Design review: a minibinder against a pyridoxamine 5'-phosphate oxidase N-terminal domain-containing protein

A tryptophan in a helix near the target's C-terminus is the landmark of this site, with a second tryptophan in the loop that follows. The target is a pyridoxamine 5'-phosphate oxidase N-terminal domain-containing protein from Actinomycetes, and the binder is a helical minibinder of 63 residues.

Target sequence: MLEISQANVDFFAEVMPIVIGTKRRNGVVKMDPVWYKYRDGHFWLNTFRGARWLEHLERDQQASLLLIDPKDMTRTVHIEARLVGTTTEGAQEHLSELDERYQMGAHEHLEDQVRVKVQLEPLNVRSTLDWLAENAGKWNTSADQ

Starting binder: SLFEMMVKQLILALMGGAPEETIMKMLDDMKEAGKYHKIQLDFAYELEEKYKSGELQRTLVEQ

All structures and outcomes here come from computation, not from experiment.

At the start, binder residues Ile11, Phe43, Leu47, Leu56, Thr59 and Leu60 surround the landmark, target Trp131, while Phe3, Glu4, Val7 and Phe43 meet target Trp139. Throughout, residues numbered up to 63 are the binder's and higher numbers are the target's. Each variant is made from, and compared with, the parent sequence, meaning the best design so far.

Variant 1. Against the target, the variant with p.Phe3Tyr, p.Lys8Gln and p.Phe43Trp is predicted to perform worse than the parent sequence. In the parent, Lys8 forms a salt bridge with target Asp72, and both phenylalanines lie against Trp139. Glutamine lacks the charge for that bridge, and the larger rings may crowd Trp139, but no reliable model of the complex is available to check either idea.

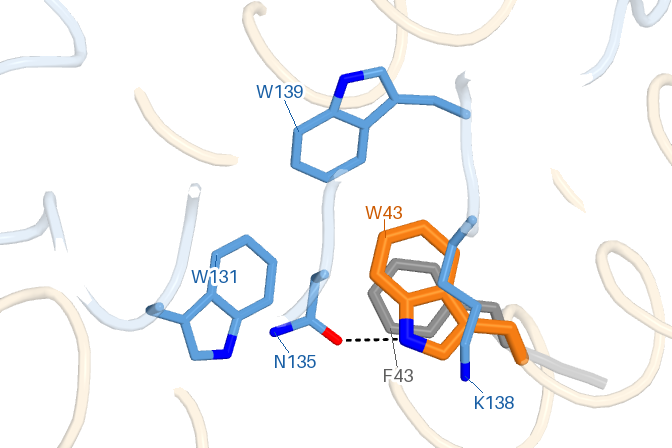
The p.Phe43Trp change beside target Trp131, Asn135, Lys138 and Trp139, with the old side chain gray, the new one orange and target residues blue. Only one of the repeated predictions is pictured each time, with dashes for its possible hydrogen bonds; the text goes by what most predictions agree on, which may be fewer bonds.

Variant 2. If p.Glu4Arg, p.Ile11Met and p.Leu60Glu are made, binding is predicted to be poorer. The parent's Glu4 rests on target Trp139, Ile11 on Thr74 and Trp131, and Leu60 on Trp131. The variant's placement is uncertain, though a carboxylate in place of leucine is plausibly a poor partner for the indole ring.

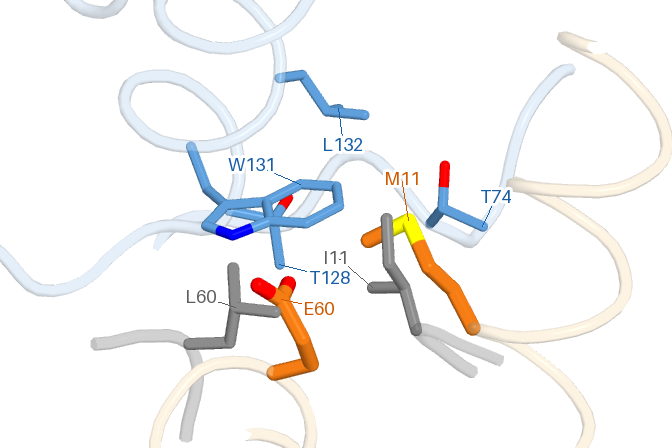
The p.Ile11Met and p.Leu60Glu changes near target Thr74, Thr128, Trp131 and Leu132.

Variant 3. Together, p.Gln40Leu, p.Leu56Val and p.Leu60Gln push predicted binding sharply downward. Gln40 only grazes target Lys138 in the parent, whereas both leucines cover Trp131. Shortening one and making the other polar may thin that hydrophobic cover, although the new contacts cannot be assigned with confidence.

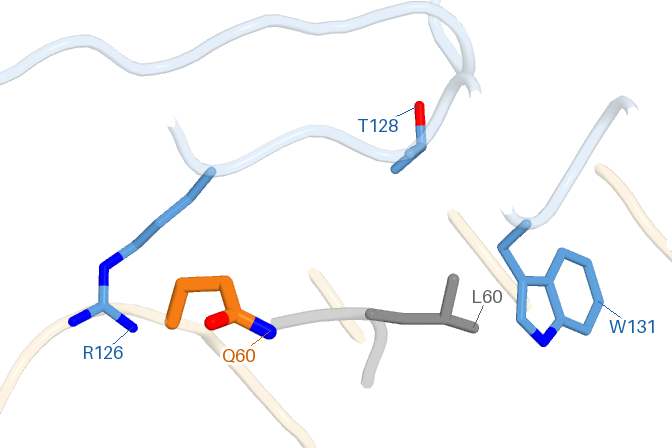
The p.Leu60Gln change, overlaid on the parent's pose, with target Arg126, Thr128 and Trp131.

Variant 4. The short version for p.Met15Ser with p.Gln63Met: about the same predicted binding. Ser15 gives up methionine's contact with target Thr76, Met63 leans on Arg126 in place of a backbone hydrogen bond, and Val7 gains contact with Trp131. Either the old contacts matter little or the gains offset them. The starting design remains the parent sequence.

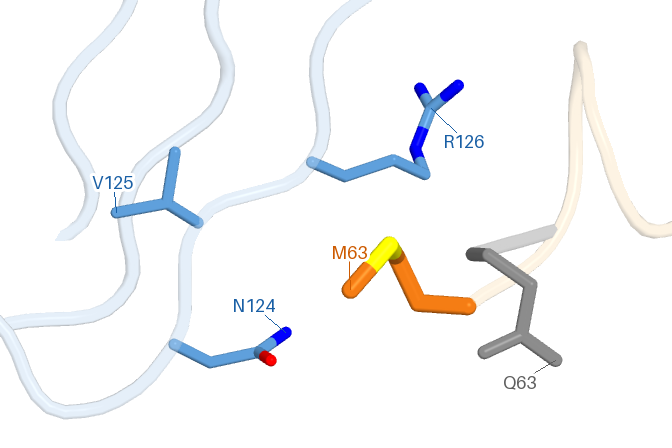
The p.Gln63Met change beside target Asn124, Val125 and Arg126.

Variant 5. Carrying p.Leu12Phe and p.Leu47Ile, the binder is expected to interact more weakly with the target than the parent sequence does. Leu12 originally sits against target Met73 and Thr74, and Leu47 against Trp131. Both replacements are hydrophobic, so shape may be the issue, but the modelled complex is too uncertain to say where.

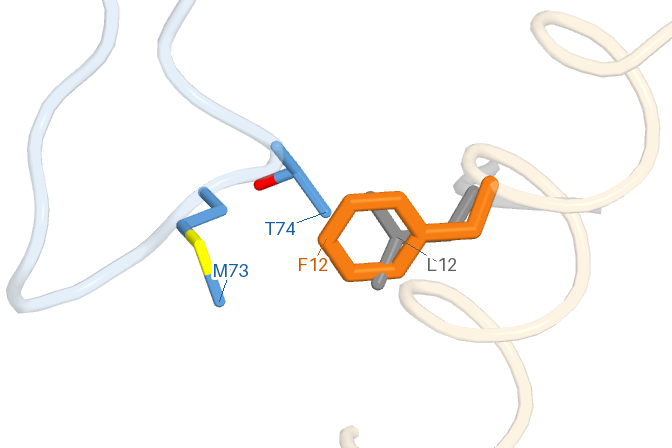
The p.Leu12Phe change beside target Met73 and Thr74.

Variant 6. The variant with p.Val7Phe and p.Leu60His is predicted to perform far worse than the parent sequence. Val7 contacts target Trp139 in the parent, and Leu60 contacts Trp131. No dependable binding mode emerges. Phenylalanine may overfill the space by the tryptophans, while histidine brings polarity to a nonpolar contact.

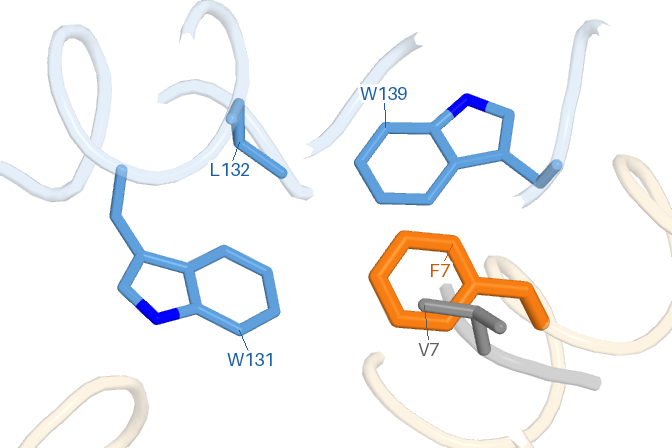
The p.Val7Phe change among target Trp131, Leu132 and Trp139.

Variant 7. If p.Glu4Trp and p.Glu46Asp are made, binding is expected to be poorer. The parent's Glu4 lies along target Trp139, and Glu46 pairs with Lys138. Aspartate keeps the charge with less reach, and tryptophan adds considerable bulk. Either could matter, and without a trustworthy structure the cause stays open.

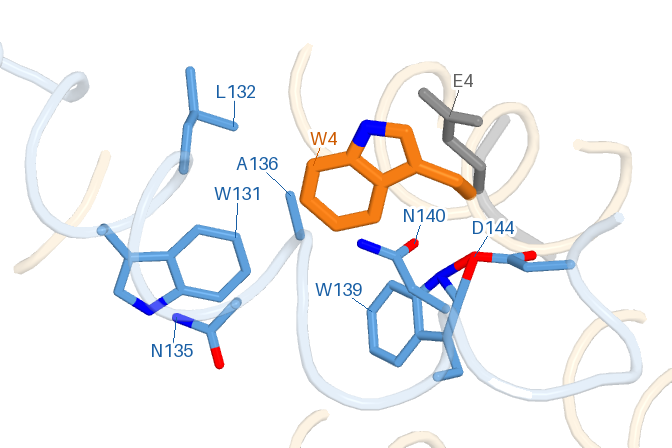
The p.Glu4Trp change near target Trp131, Leu132, Trp139 and Asn140.

Variant 8. Basically, p.Met15Arg and p.Gln63Tyr push predicted binding upward. Where methionine touched target Thr76, Arg15 hydrogen-bonds to Thr128 and to the backbone of Met73 and Thr74, and also rests on Thr74. Tyr63 replaces a backbone hydrogen bond to Arg126 with a hydrogen bond to His78 and packing along His78, Arg126, Ser127 and Thr128. Elsewhere, Ser1 gains a hydrogen bond to the Trp139 backbone and Ile11 loses contact with Trp131. Arginine's donor groups suit a loop's exposed carbonyls, and tyrosine offers the strands a broad ring, so both may contribute. This variant becomes the parent sequence.

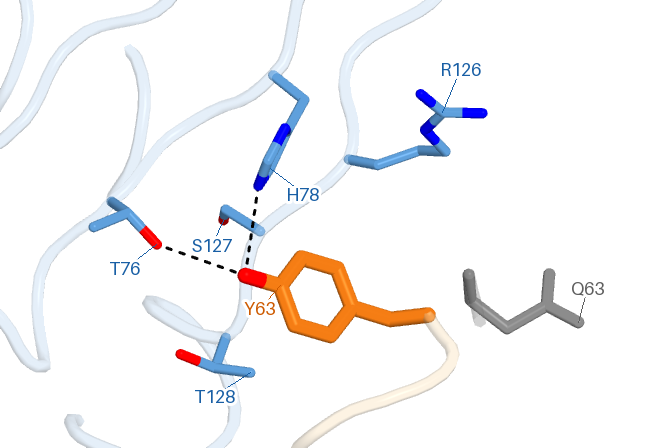
The p.Gln63Tyr change beside target His78, Arg126, Ser127 and Thr128.

Variant 9. The short version for p.Lys8Gln, p.Phe43Pro and p.Thr59Val: much worse predicted binding. In the parent, Phe43 spans target Trp131, Asn135, Lys138 and Trp139, Lys8 pairs with Asp72, and Thr59 touches Trp131. The variant cannot be placed reliably. Proline removes the aromatic ring and probably distorts the third helix, which may compound the loss of lysine's charge.

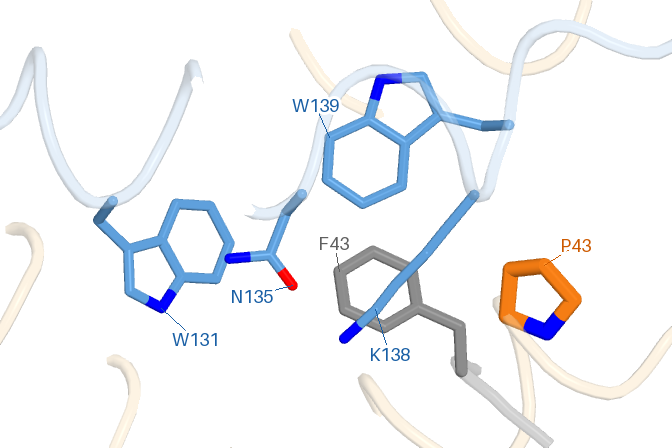
The p.Phe43Pro change among target Trp131, Asn135, Lys138 and Trp139.

Variant 10. Carrying p.Arg15Pro, p.Phe43His, p.Glu46Tyr and p.Leu60His, the binder forms a far weaker predicted interaction than the parent sequence. The changes remove the side chains that bond to the target's Met73–Thr74 backbone and to Lys138, and make the surroundings of Trp131 more polar. Proline may also disturb the first helix. With no credible pose, these effects cannot be separated.

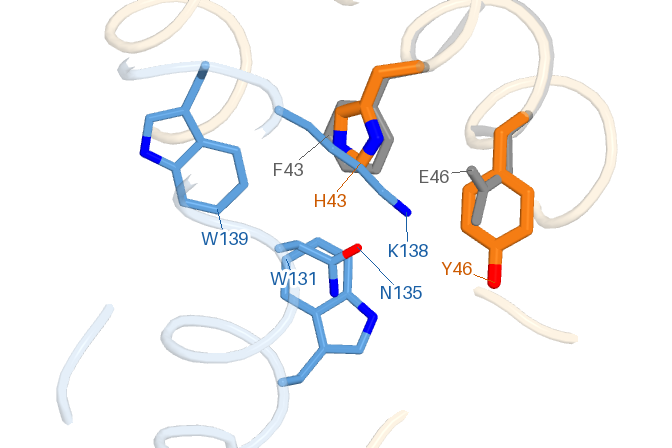
The p.Phe43His and p.Glu46Tyr changes, overlaid on the parent's pose, with target Trp131, Lys138 and Trp139.

Variant 11. Against the target, the variant with p.Arg15Leu and p.His37Lys is computed to perform far worse than the parent sequence. Leucine's side chain cannot make Arg15's hydrogen bonds to target Met73, Thr74 and Thr128, whereas His37 only brushes Asp144. Losing arginine is therefore the likelier cause, though it is not isolated and the new geometry is unresolved.

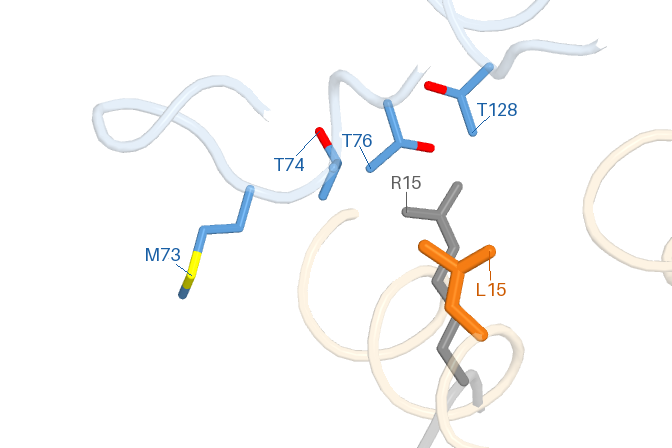
The p.Arg15Leu change near target Met73, Thr74, Thr76 and Thr128.

Variant 12. If p.Arg15Lys, p.Phe43Tyr, p.Glu46Asp and p.Leu47Tyr are made, binding is expected to be much poorer. Lysine keeps Arg15's charge but lacks the forked group that links the target's loop to Thr128, and aspartate may fall short of Lys138. The tyrosines bring hydroxyls to positions that cover Trp131. Similar chemistry seems insufficient here, although no firm model shows what gives way.

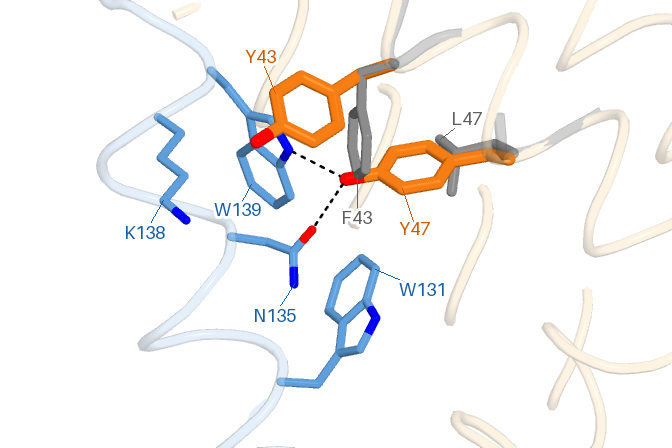
The p.Phe43Tyr and p.Leu47Tyr changes beside target Trp131, Asn135, Lys138 and Trp139.

Variant 13. Together, p.Gln40His, p.Phe43Met, p.Glu46Met and p.Tyr63His drive predicted binding steeply downward. Gln40 is marginal in the parent, but Phe43 touches both target tryptophans, Glu46 pairs with Lys138, and Tyr63 bonds to His78. The variant has no well-defined pose. Reduced aromatic packing at positions 43 and 63 is one plausible cost.

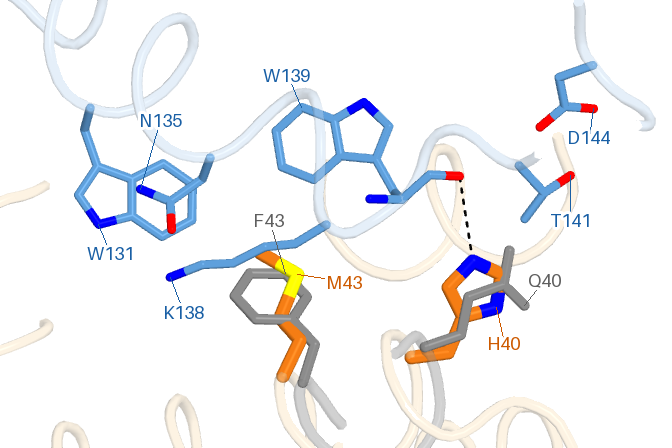
The p.Phe43Met and p.Gln40His changes near target Trp131, Asn135, Lys138 and Trp139.

Variant 14. The short version for p.Phe3Asn, p.Met5Arg and p.Tyr36Asp: better predicted binding. Asn3 only skims target Trp139 and Asn140, giving up phenylalanine's packing, and positions 5 and 36 make no lasting contact before or after. However, Leu2 and Glu4 gain backbone-to-backbone hydrogen bonds with Asn140, and Ser1 moves its hydrogen bond there from Trp139. Arg15's bond to Thr128 and Leu60's contact with it are lost. Removing the ring may let the binder's N-terminus settle along the target's loop, though no single change can be credited. All three enter the parent sequence.

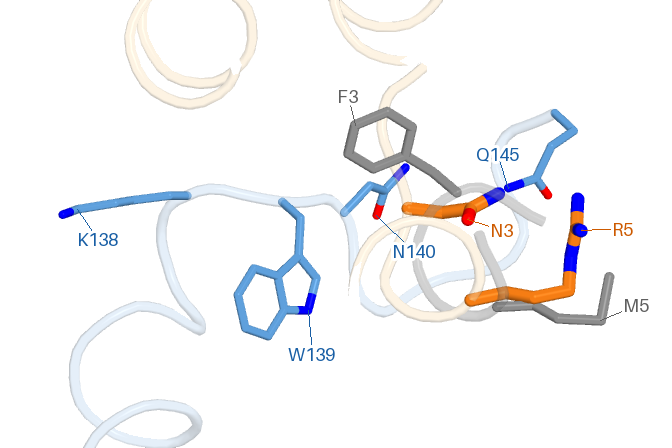
The p.Phe3Asn and p.Met5Arg changes with target Lys138, Trp139, Asn140 and Gln145.

Variant 15. Carrying p.Ser1Asn, p.Arg15Met and p.Tyr63Gln, the binder is modelled to interact more weakly than the parent sequence. Asn1 touches target Asn140 without serine's hydrogen bond. Met15 loses arginine's bonds to the Met73–Thr74 backbone and, in this parent, to Thr76. Gln63 scarcely reaches Asn124 and Arg126, where tyrosine covered His78, Arg126 and Ser127. This supports the value of the Arg15 and Tyr63 pair, though the change at position 1 may share the cost.

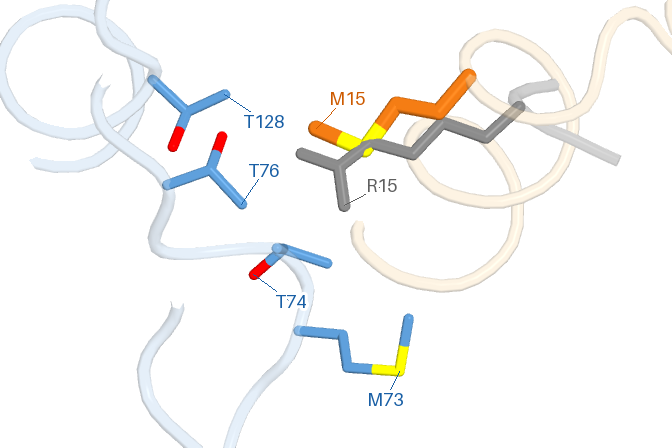
The p.Arg15Met change near target Met73, Thr74, Thr76 and Thr128.

Variant 16. The variant with p.Gly34Ala, p.Leu41Ser, p.Thr59Ile and p.Glu62Asp is predicted to perform better than the parent sequence. Only position 59 steadily touches the target, and isoleucine may give Trp131 a more hydrophobic partner than threonine does. Ala34 could also stabilize the second helix. Arg15 switches a hydrogen bond from Thr76 back to Thr128, Leu60 returns to Thr128, and Tyr63 recovers its bond to His78. Meanwhile, Ile11 again slips from Trp131 and Glu46 loses its salt bridge with Lys138. The four changes are carried forward together, their separate contributions unknown.

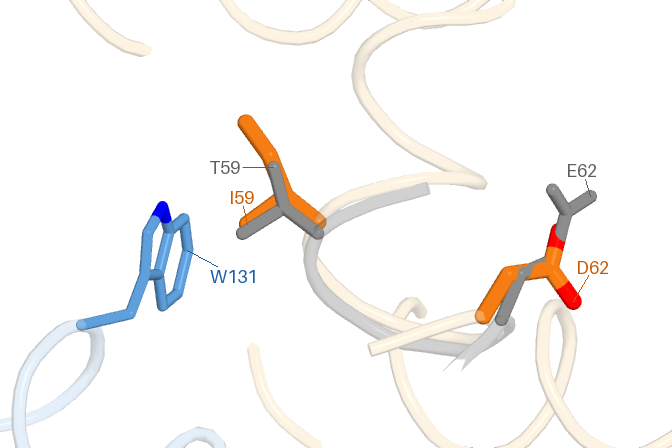
The p.Thr59Ile and p.Glu62Asp changes with target Trp131.

Variant 17. If p.Asn3Arg, p.Lys8Glu and p.Leu12Phe are made, binding is predicted to be much poorer. Glu8 puts a negative charge beside target Asp72, where lysine formed a salt bridge, while Phe12 keeps leucine's partners, Met73 and Thr74. Unlike the loosely placed asparagine, Arg3 hydrogen-bonds to Asn140 and the Trp139 backbone and pairs with Asp144, but Ser1 and Leu2 lose their hold on that loop. Repulsion and the loosened N-terminus probably outweigh the gains, which also include Ile39 on Trp139 and a restored Glu46 bridge to Lys138.

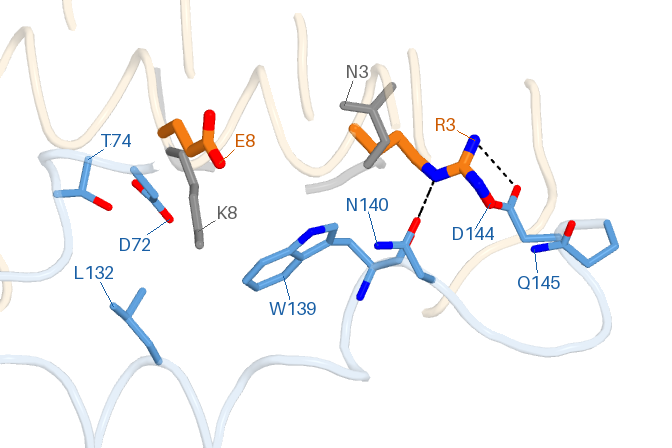
The p.Asn3Arg and p.Lys8Glu changes with target Asp72, Thr74, Trp139, Asn140 and Asp144.

Variant 18. Basically, p.Asn3Ala, p.Ile11Val and p.Arg15Glu push predicted binding a long way down. Asn3 is peripheral in the parent, Ile11 lies on target Thr74, and Arg15 bonds to Met73, Thr74 and Thr128. A carboxylate cannot donate hydrogen bonds to backbone carbonyls, and valine has less reach than isoleucine. Both are plausible costs, though the variant's own contacts are uncertain.

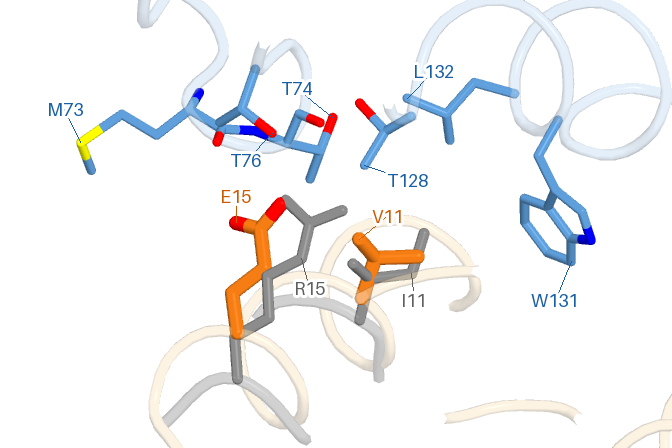
The p.Arg15Glu and p.Ile11Val changes near target Met73, Thr74, Thr128 and Trp131.

Variant 19. The short version for p.Met6Ser, p.Lys8His and p.Gln40Trp: much worse predicted binding. His8 still touches target Thr74 but loses Asp72, and Trp40 exchanges glutamine's hydrogen bond to Asn140 for glancing contact with Lys138 and Trp139. Position 6 stays off the interface. Ser1 lets go of Asn140 and Leu2 of Trp139, and the returning Glu46 bridge to Lys138 apparently does not compensate.

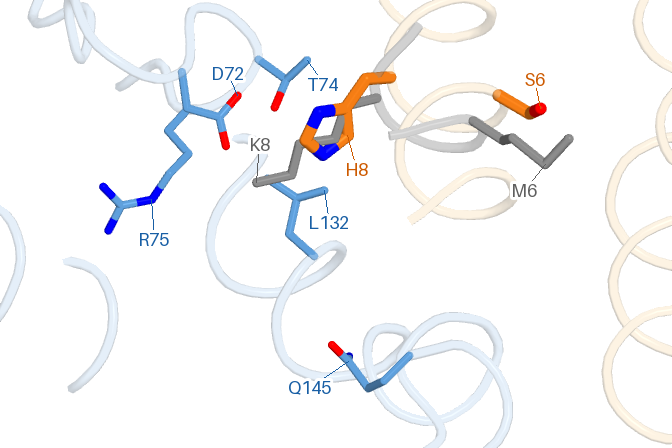
The p.Lys8His and p.Met6Ser changes with target Asp72, Thr74, Arg75 and Leu132.

The best design overall is variant 16, which is predicted to bind far better than the starting design and has a confidently modelled interface. It combines p.Met15Arg and p.Gln63Tyr from variant 8; p.Phe3Asn, p.Met5Arg and p.Tyr36Asp from variant 14; and its own p.Gly34Ala, p.Leu41Ser, p.Thr59Ile and p.Glu62Asp.

Final binder: SLNERMVKQLILALRGGAPEETIMKMLDDMKEAAKDHKIQSDFAYELEEKYKSGELQRILVDY

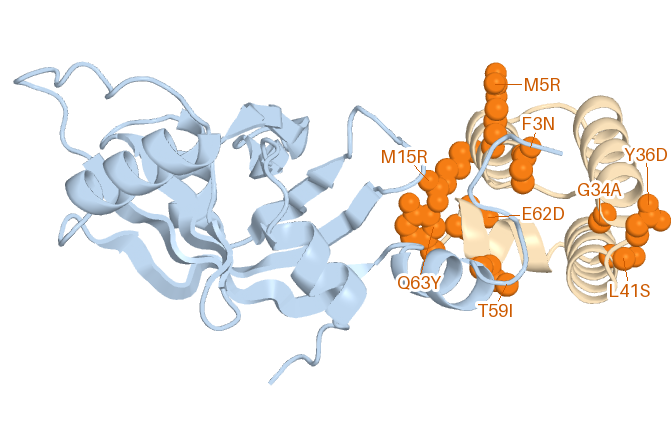
The whole final complex, with the target pale blue, the binder pale orange and side chains that differ from the start as orange spheres.

Because every variant combines changes, the preferences at single positions are inferences. The predictions favor a close hydrophobic cover for the target's tryptophans: Phe43 and a compact Val7 touching both, Leu47, Ile59 and Leu60 on Trp131, and Leu2 on Trp139. Ile11 and Leu12 extend that surface to target Thr74 and Met73.

Around this core, they favor specific polar anchors: lysine at position 8 for target Asp72, arginine at 15 for the Met73–Thr74 backbone, and tyrosine at 63 for His78 and Arg126 through Thr128. Target Asn140 is held by Ser1, Gln40 and the backbone of Leu2 and Glu4, an arrangement seen with a modest polar residue at position 3. The Glu46 salt bridge to target Lys138 appears dispensable.

The predictions argue against proline in the contacting helices, polar residues at position 60, and replacing Phe43, Lys8 or Arg15, even with similar residues. They also disfavor an acid facing target Asp72, and large side chains at position 3 or 40 that may pull the binder's N-terminus away from target Trp139 and Asn140.